The surface this nanobody covers is mostly helical, with a patch of aromatic and aliphatic side chains bordered by charged ones. Neighbouring strands and loops make up the rest of the site. It belongs to a DUF6908 domain-containing protein from an unclassified Flavobacterium, and the sequence here may be just one domain of that protein.

Target: METLNTKSRTIFCALIERMGTLDYLKFTNEPMMPLVIEYLNLTISTRFGKGKLYSLCHYFKQNGDQMQDPEMCFIVVDNRTEANSDIDLVSIIPYMFQQALGGIYQESIRFENFKIAEINEKIQRDHTLFADFWLRNIFESGYLDEKM

Starting nanobody: QVQLVESGGGLVQAGGSLRLSCAASGRTESIHMAGWFRQAQGKEREFVATISFSISITYYTNSVKGRFTISRDDATNTVYLQMNSLKPEDTAIYYCAAVAVDEDDSDNINNAEEYWGQGTQVTVSS

Every structure and every effect on binding described here comes from computation, not experiment. Residues are numbered sequentially along each chain, without an antibody numbering scheme.

At the outset, the binder's Met33, Phe47, Thr50, Ile57 and Tyr59 cover a hydrophobic patch built around the target's Leu129, Phe130 and Phe133. Binder His32 and Ser54 hydrogen bond to target Asp126, while the third binding loop, CDR3, reaches the target's Arg125 and Arg136. Each design is built on and compared with the reference, meaning the best design so far.

Bearing the swap of isoleucine 109 to threonine in CDR3, the binder is predicted to hold the target with about the same strength. Ile109 rests against the target's Glu2, Arg125, Thr128 and Leu129, whereas the smaller threonine only grazes Glu2. That packing appears to contribute little. The starting sequence remains the reference.

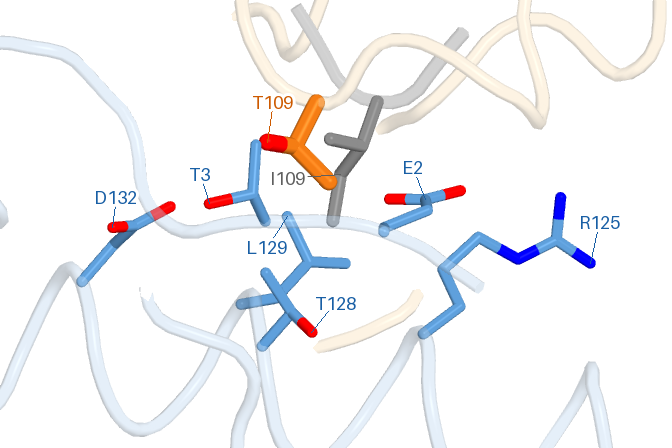
Isoleucine 109 to threonine near target Glu2, Arg125, Thr128 and Leu129, with the old side chain gray, the new one orange and target residues blue. Only one of the repeated predictions is pictured each time, with dashes for its possible hydrogen bonds; the text follows the consensus of the predictions, so the two can differ.

With glutamate 114 to leucine in place, also in CDR3, the binder is predicted to underperform the reference. The glutamate forms a salt bridge with target Arg136, and leucine finds no lasting partner. Trading a charge pair for an unused hydrophobic group may explain the drop, though contacts shift elsewhere too. Glu114 stays.

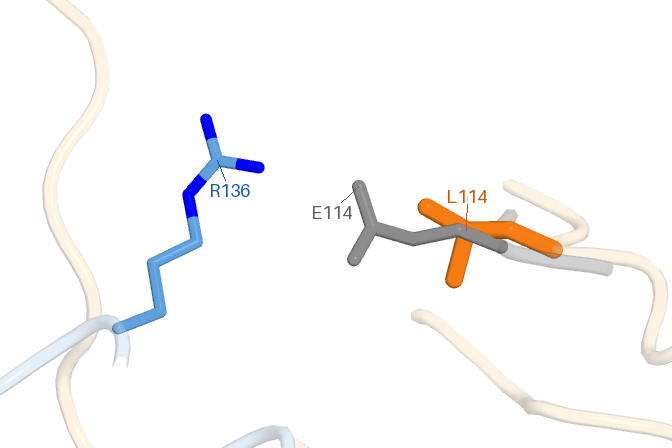
Glutamate 114 to leucine, with target Arg136.

With asparagine 110 to arginine, the binder's computed affinity rises. This CDR3 asparagine only brushes the target's Asn5, and the arginine makes no consistent contact at all, so the contacts do not explain the gain. The design becomes the new reference.

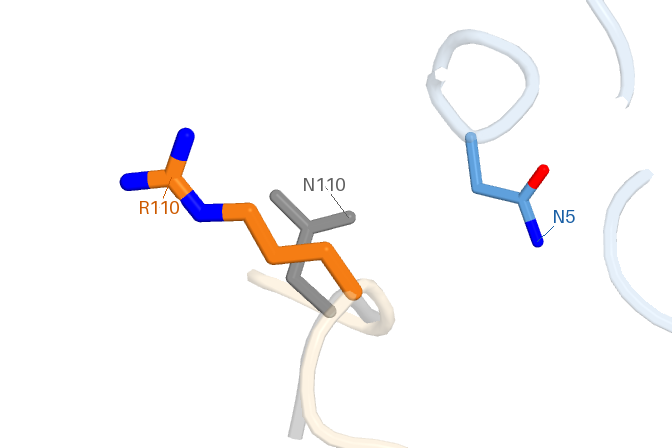
Asparagine 110 to arginine, with target Asn5.

Relative to that reference, threonine 50 to serine in CDR2 makes the predicted interaction far weaker. Thr50 sits against target Phe133, and with serine the complex can no longer be modelled with confidence. The two side chains differ by just a methyl group, which may fill space beside the aromatic ring or help hold the start of CDR2 in shape. Threonine is kept.

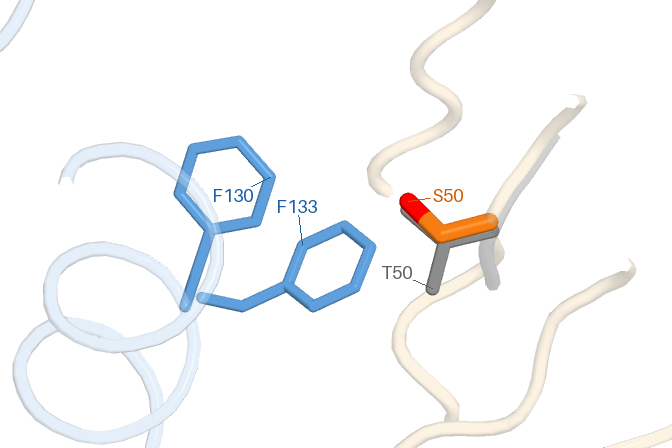
Threonine 50 to serine, with target Phe130 and Phe133.

Together, histidine 32 to arginine in CDR1 and serine 52 to threonine in CDR2 make predicted binding stronger. Arg32 keeps the histidine's contact with target Leu129, but gives up its hydrogen bond to Asp126 and lies near the like-charged Arg125. Thr52 presses against Asp126 and hydrogen bonds to it, where serine hardly reached. The backbone at binder positions 54 and 55 now bonds to that aspartate too, although Ser54's earlier bond to it is lost. A closer fit around Asp126 is a plausible cause, but neither swap can be credited alone. Both are carried forward.

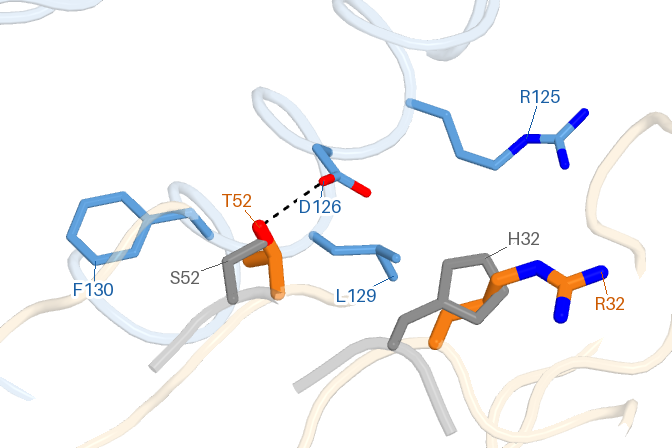
Histidine 32 to arginine and serine 52 to threonine, with target Arg125, Asp126, Leu129 and Phe130.

As a result of methionine 33 to valine and isoleucine 109 to methionine, a great deal of predicted affinity is lost, and no reliable arrangement of the complex emerges. In the reference, Met33 of CDR1 spans the target's Leu129, Phe130 and Phe133, while Ile109 touches Glu2 and Arg125. Since position 109 has already tolerated threonine, the shorter reach of valine is the likelier culprit, though it is not tested alone. Neither swap is kept.

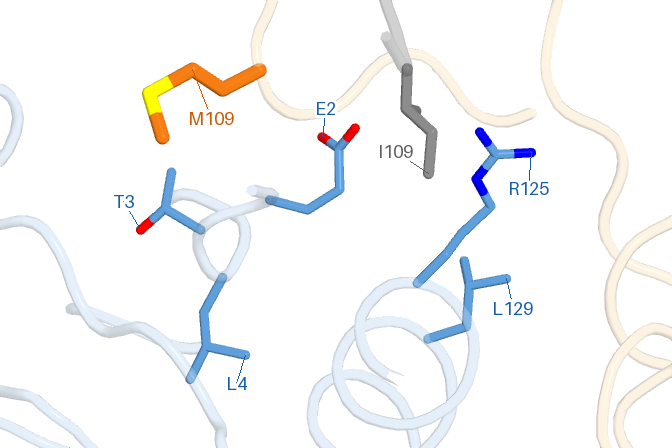
Isoleucine 109 to methionine, laid onto the earlier design's pose, with target Glu2, Thr3, Leu4, Arg125 and Leu129.

Bearing serine 54 to proline and glutamate 114 to glycine, the binder is expected to bind far less strongly, and its placement becomes uncertain. The reference uses Ser54's backbone to bond to target Asp126, and Glu114 to pair with Arg136. Proline has no backbone NH to donate and restricts the loop's shape, while glycine cannot form a salt bridge. Either could contribute, and both are dropped.

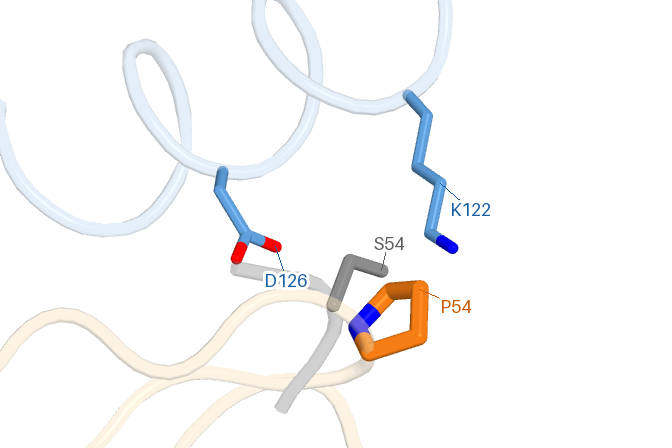
Serine 54 to proline, laid onto the earlier design's pose, with target Lys122 and Asp126.

With phenylalanine 53 to lysine in place in CDR2, the binder falls short of the reference in the prediction. Both side chains only skim target Asp126, but the neighbours rearrange. Binder Arg32 gains a salt bridge to the aspartate and Ser54 a hydrogen bond, while Thr52 and the backbone of Ile55 lose their hold on it. The phenylalanine may matter by shaping the loop, and it stays.

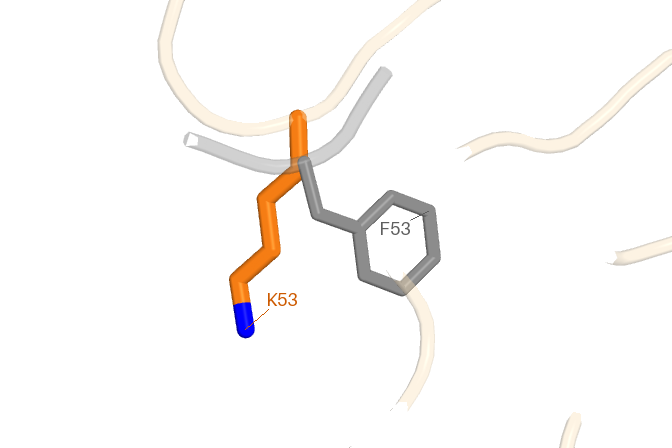
Phenylalanine 53 to lysine, with no target residue close enough to be drawn.

With threonine 52 to serine and, in CDR3, valine 101 to isoleucine, computed affinity falls. Ile101 makes fuller contact with target Leu129 than valine does. Ser52, however, lets go of Asp126, and the backbone bonds from binder positions 54 and 55 to that residue vanish, with other hydrogen bonds forming instead. This largely undoes the arrangement that arrived with Thr52, which suggests the threonine is useful without isolating its effect. The reference is unchanged.

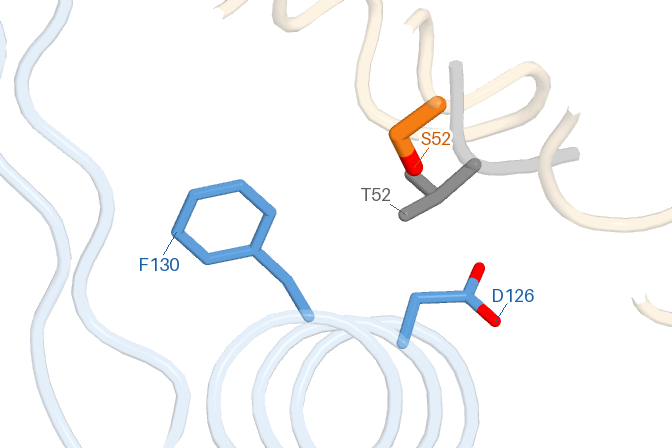
Threonine 52 to serine, with target Asp126 and Phe130.

Relative to the reference, arginine 32 to threonine with tyrosine 59 to arginine makes the modelled interaction much weaker, leaving no trustworthy structure to inspect. Beforehand, Arg32 touches target Leu129, and Tyr59 of CDR2 nestles among Asp69, Pro70, Phe130 and Phe133. A flexible, charged arginine seems a poor substitute for a ring in that largely hydrophobic spot, although the swap at 32 may share the blame. Both are discarded.

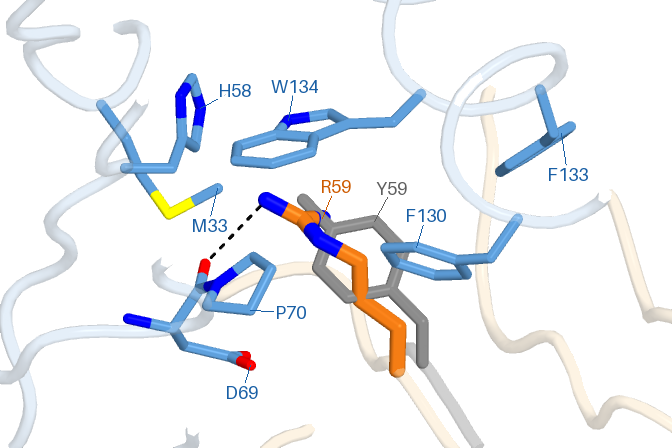
Tyrosine 59 to arginine, with target residues including Asp69, Pro70, Phe130, Phe133 and Trp134.

Swapping isoleucine 55 to serine in CDR2 makes predicted binding stronger. Like the isoleucine, serine touches the target's Ile123 and Asp126 and bonds to Asp126 through its backbone. It adds a side-chain hydrogen bond to that aspartate and a backbone bond to Gln106, while binder Thr52 loses its own hydrogen bond to Asp126. A small hydroxyl-bearing residue seems to suit this polar corner better than a branched hydrocarbon. This design becomes the reference.

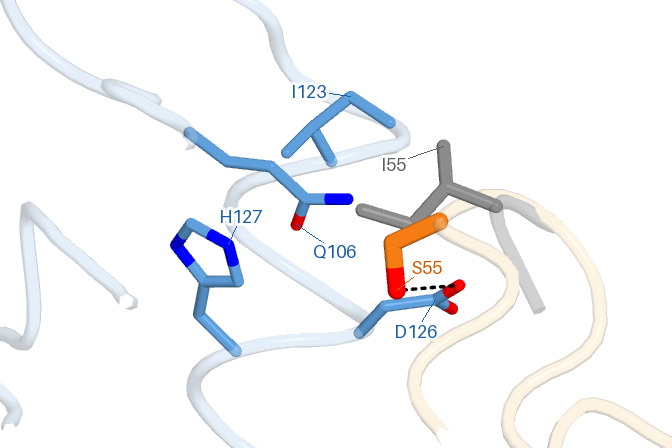
Isoleucine 55 to serine, with target Gln106, Ile123, Asp126 and His127.

As a result of serine 54 to aspartate and glutamate 114 to lysine, predicted affinity is neither clearly gained nor lost. Asp54 keeps the contact with target Lys122 and the backbone bond to Asp126. It adds a salt bridge with Arg125, but also brings its negative charge close to Asp126. Lys114 abandons the pairing with Arg136. Gains and losses may cancel, and the bridge at 114 evidently is not indispensable. Neither swap is adopted.

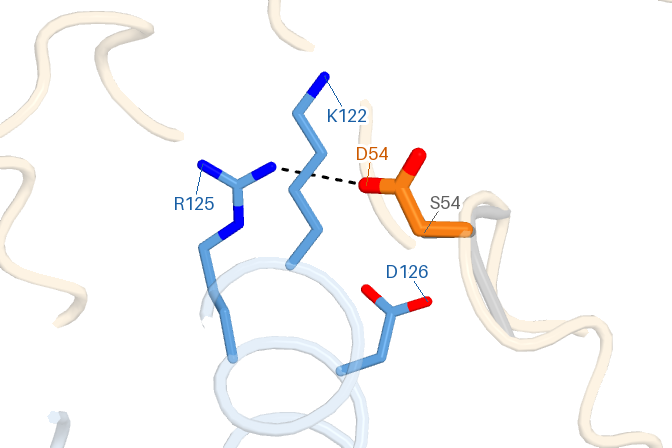
Serine 54 to aspartate, with target Lys122, Arg125 and Asp126.

Bearing serine 54 to histidine, the binder is predicted to bind about as strongly as before. Histidine leans on target Lys122 and keeps the backbone bond to Asp126, just as serine does. This position seems to work mainly through its backbone, which would fit the tolerance of aspartate and the poor showing of the proline design. Ser54 remains.

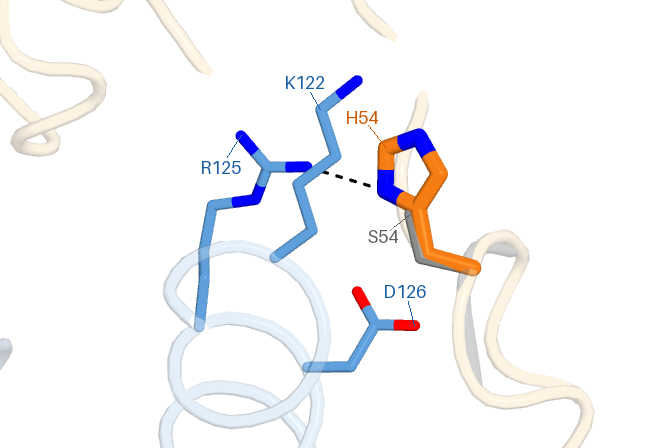
Serine 54 to histidine, with target Lys122, Arg125 and Asp126.

With isoleucine 109 to leucine in place, the binder roughly matches the reference in computed binding. Leucine covers the same target residues, Glu2, Arg125, Thr128 and Leu129, but lacks the backbone bond to Glu2. As with threonine, the details here appear to matter little, and isoleucine is retained.

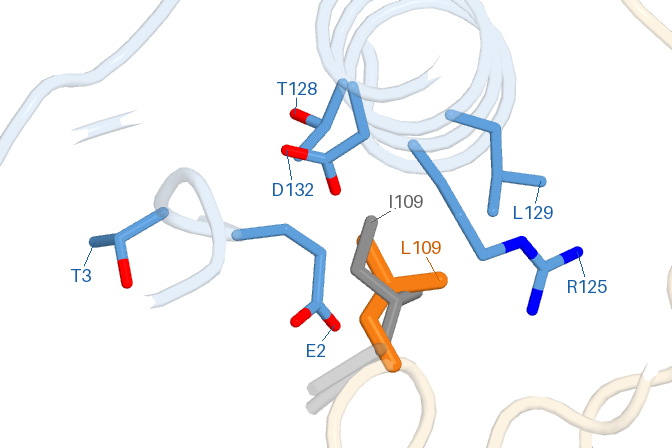
Isoleucine 109 to leucine, with target residues including Glu2, Arg125, Thr128 and Leu129.

With serine 55 to arginine, predicted affinity falls sharply. Arginine still touches target Ile123, but loses all of serine's hydrogen bonds to Gln106 and Asp126. A positive charge near an aspartate might look attractive, yet no salt bridge forms. The long side chain probably keeps the loop from settling close to the helix. Ser55 stays.

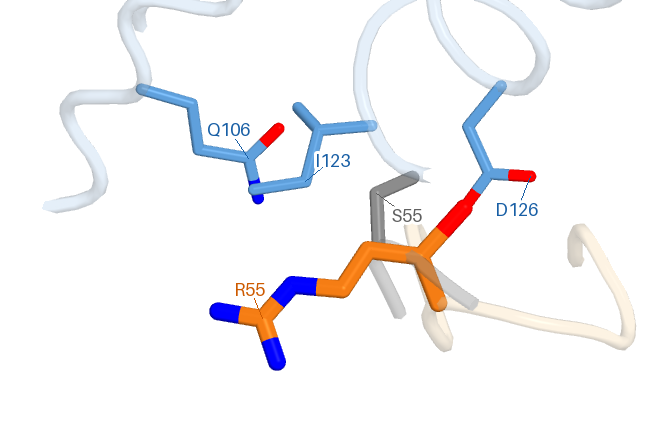
Serine 55 to arginine, with target Gln106, Ile123 and Asp126.

Relative to the reference, tyrosine 59 to phenylalanine with valine 101 to leucine makes the modelled interaction neither noticeably stronger nor weaker. Phe59 preserves the contacts with the target's Pro70, Phe130, Phe133 and Trp134, losing only Asp69. Leu101 lies against Arg125, where valine just grazed Leu129. The ring at 59 appears to matter more than its hydroxyl. The reference stands.

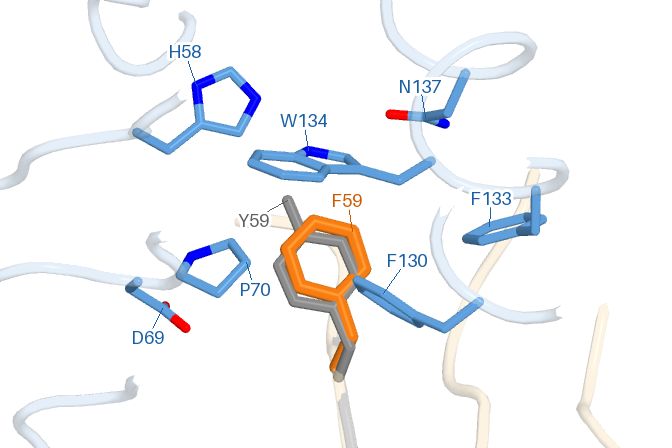
Tyrosine 59 to phenylalanine, with target residues including Asp69, Pro70, Phe130, Phe133 and Trp134.

Combining threonine 50 to serine and threonine 52 to arginine makes predicted binding far weaker, with no dependable model of the complex. In the reference, Thr50 meets target Phe130 and Phe133, and Thr52 sits against Asp126. Ser50 has already caused a similar collapse alone, so little can be concluded about Arg52. Neither is kept.

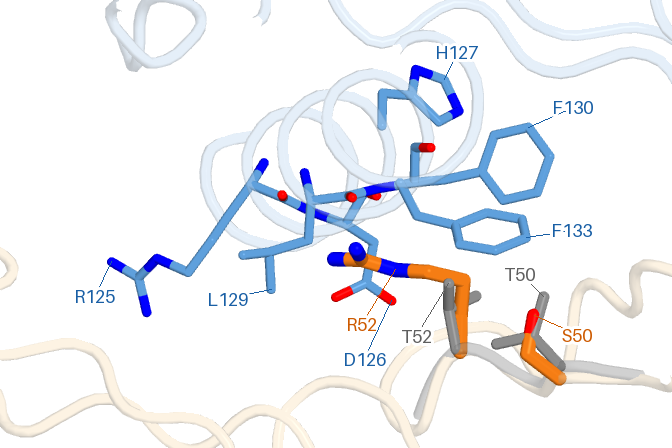
Threonine 52 to arginine and threonine 50 to serine, laid onto the earlier design's pose, with target residues including Asp126, Leu129, Phe130 and Phe133.

The best design overall carries histidine 32 to arginine, serine 52 to threonine, isoleucine 55 to serine and asparagine 110 to arginine. It is predicted to bind far better than the starting nanobody, and its interface is modelled with confidence.

Final nanobody: QVQLVESGGGLVQAGGSLRLSCAASGRTESIRMAGWFRQAQGKEREFVATITFSSSITYYTNSVKGRFTISRDDATNTVYLQMNSLKPEDTAIYYCAAVAVDEDDSDNIRNAEEYWGQGTQVTVSS

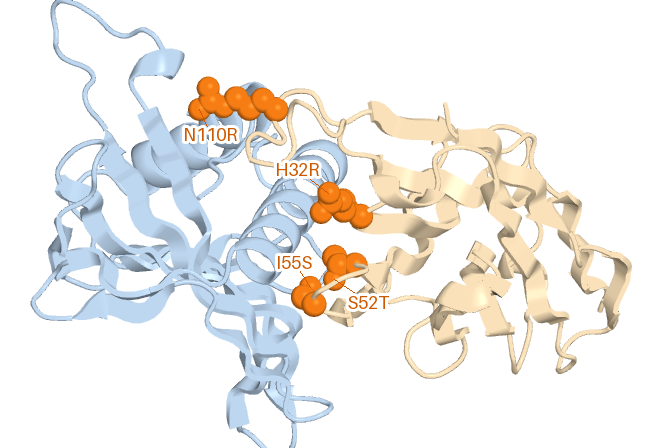
The whole final complex, with the target pale blue, the binder pale orange and the side chains that differ from the start as orange spheres.

For this target, the predictions favor a binder that covers the hydrophobic patch closely. That means threonine at binder position 50 against the target's Phe130 and Phe133, an aromatic ring at 59 beside Pro70 and Trp134, and probably methionine at 33 near Leu129. Binder Phe47, Ile57, Thr58 and Lys65 complete this side of the interface, but are untested.

They also favor a CDR2 loop that wraps the target's Asp126, with a small, polar serine at 55, a residue at 54 whose backbone can donate a hydrogen bond, and phenylalanine at 53 as likely support. Thr52 and Arg32 are favored as a pair. In CDR3, Arg110 helps for reasons the contacts leave open, glutamate at 114 is a reasonable partner for target Arg136, and position 109 accepts threonine or leucine.

The swaps to avoid are serine at 50, arginine at 55, lysine at 53 and leucine at 114, each of which lowers predicted binding by itself. Valine at 33, proline at 54 and arginine at 59 are also suspect, though each is seen only alongside another swap.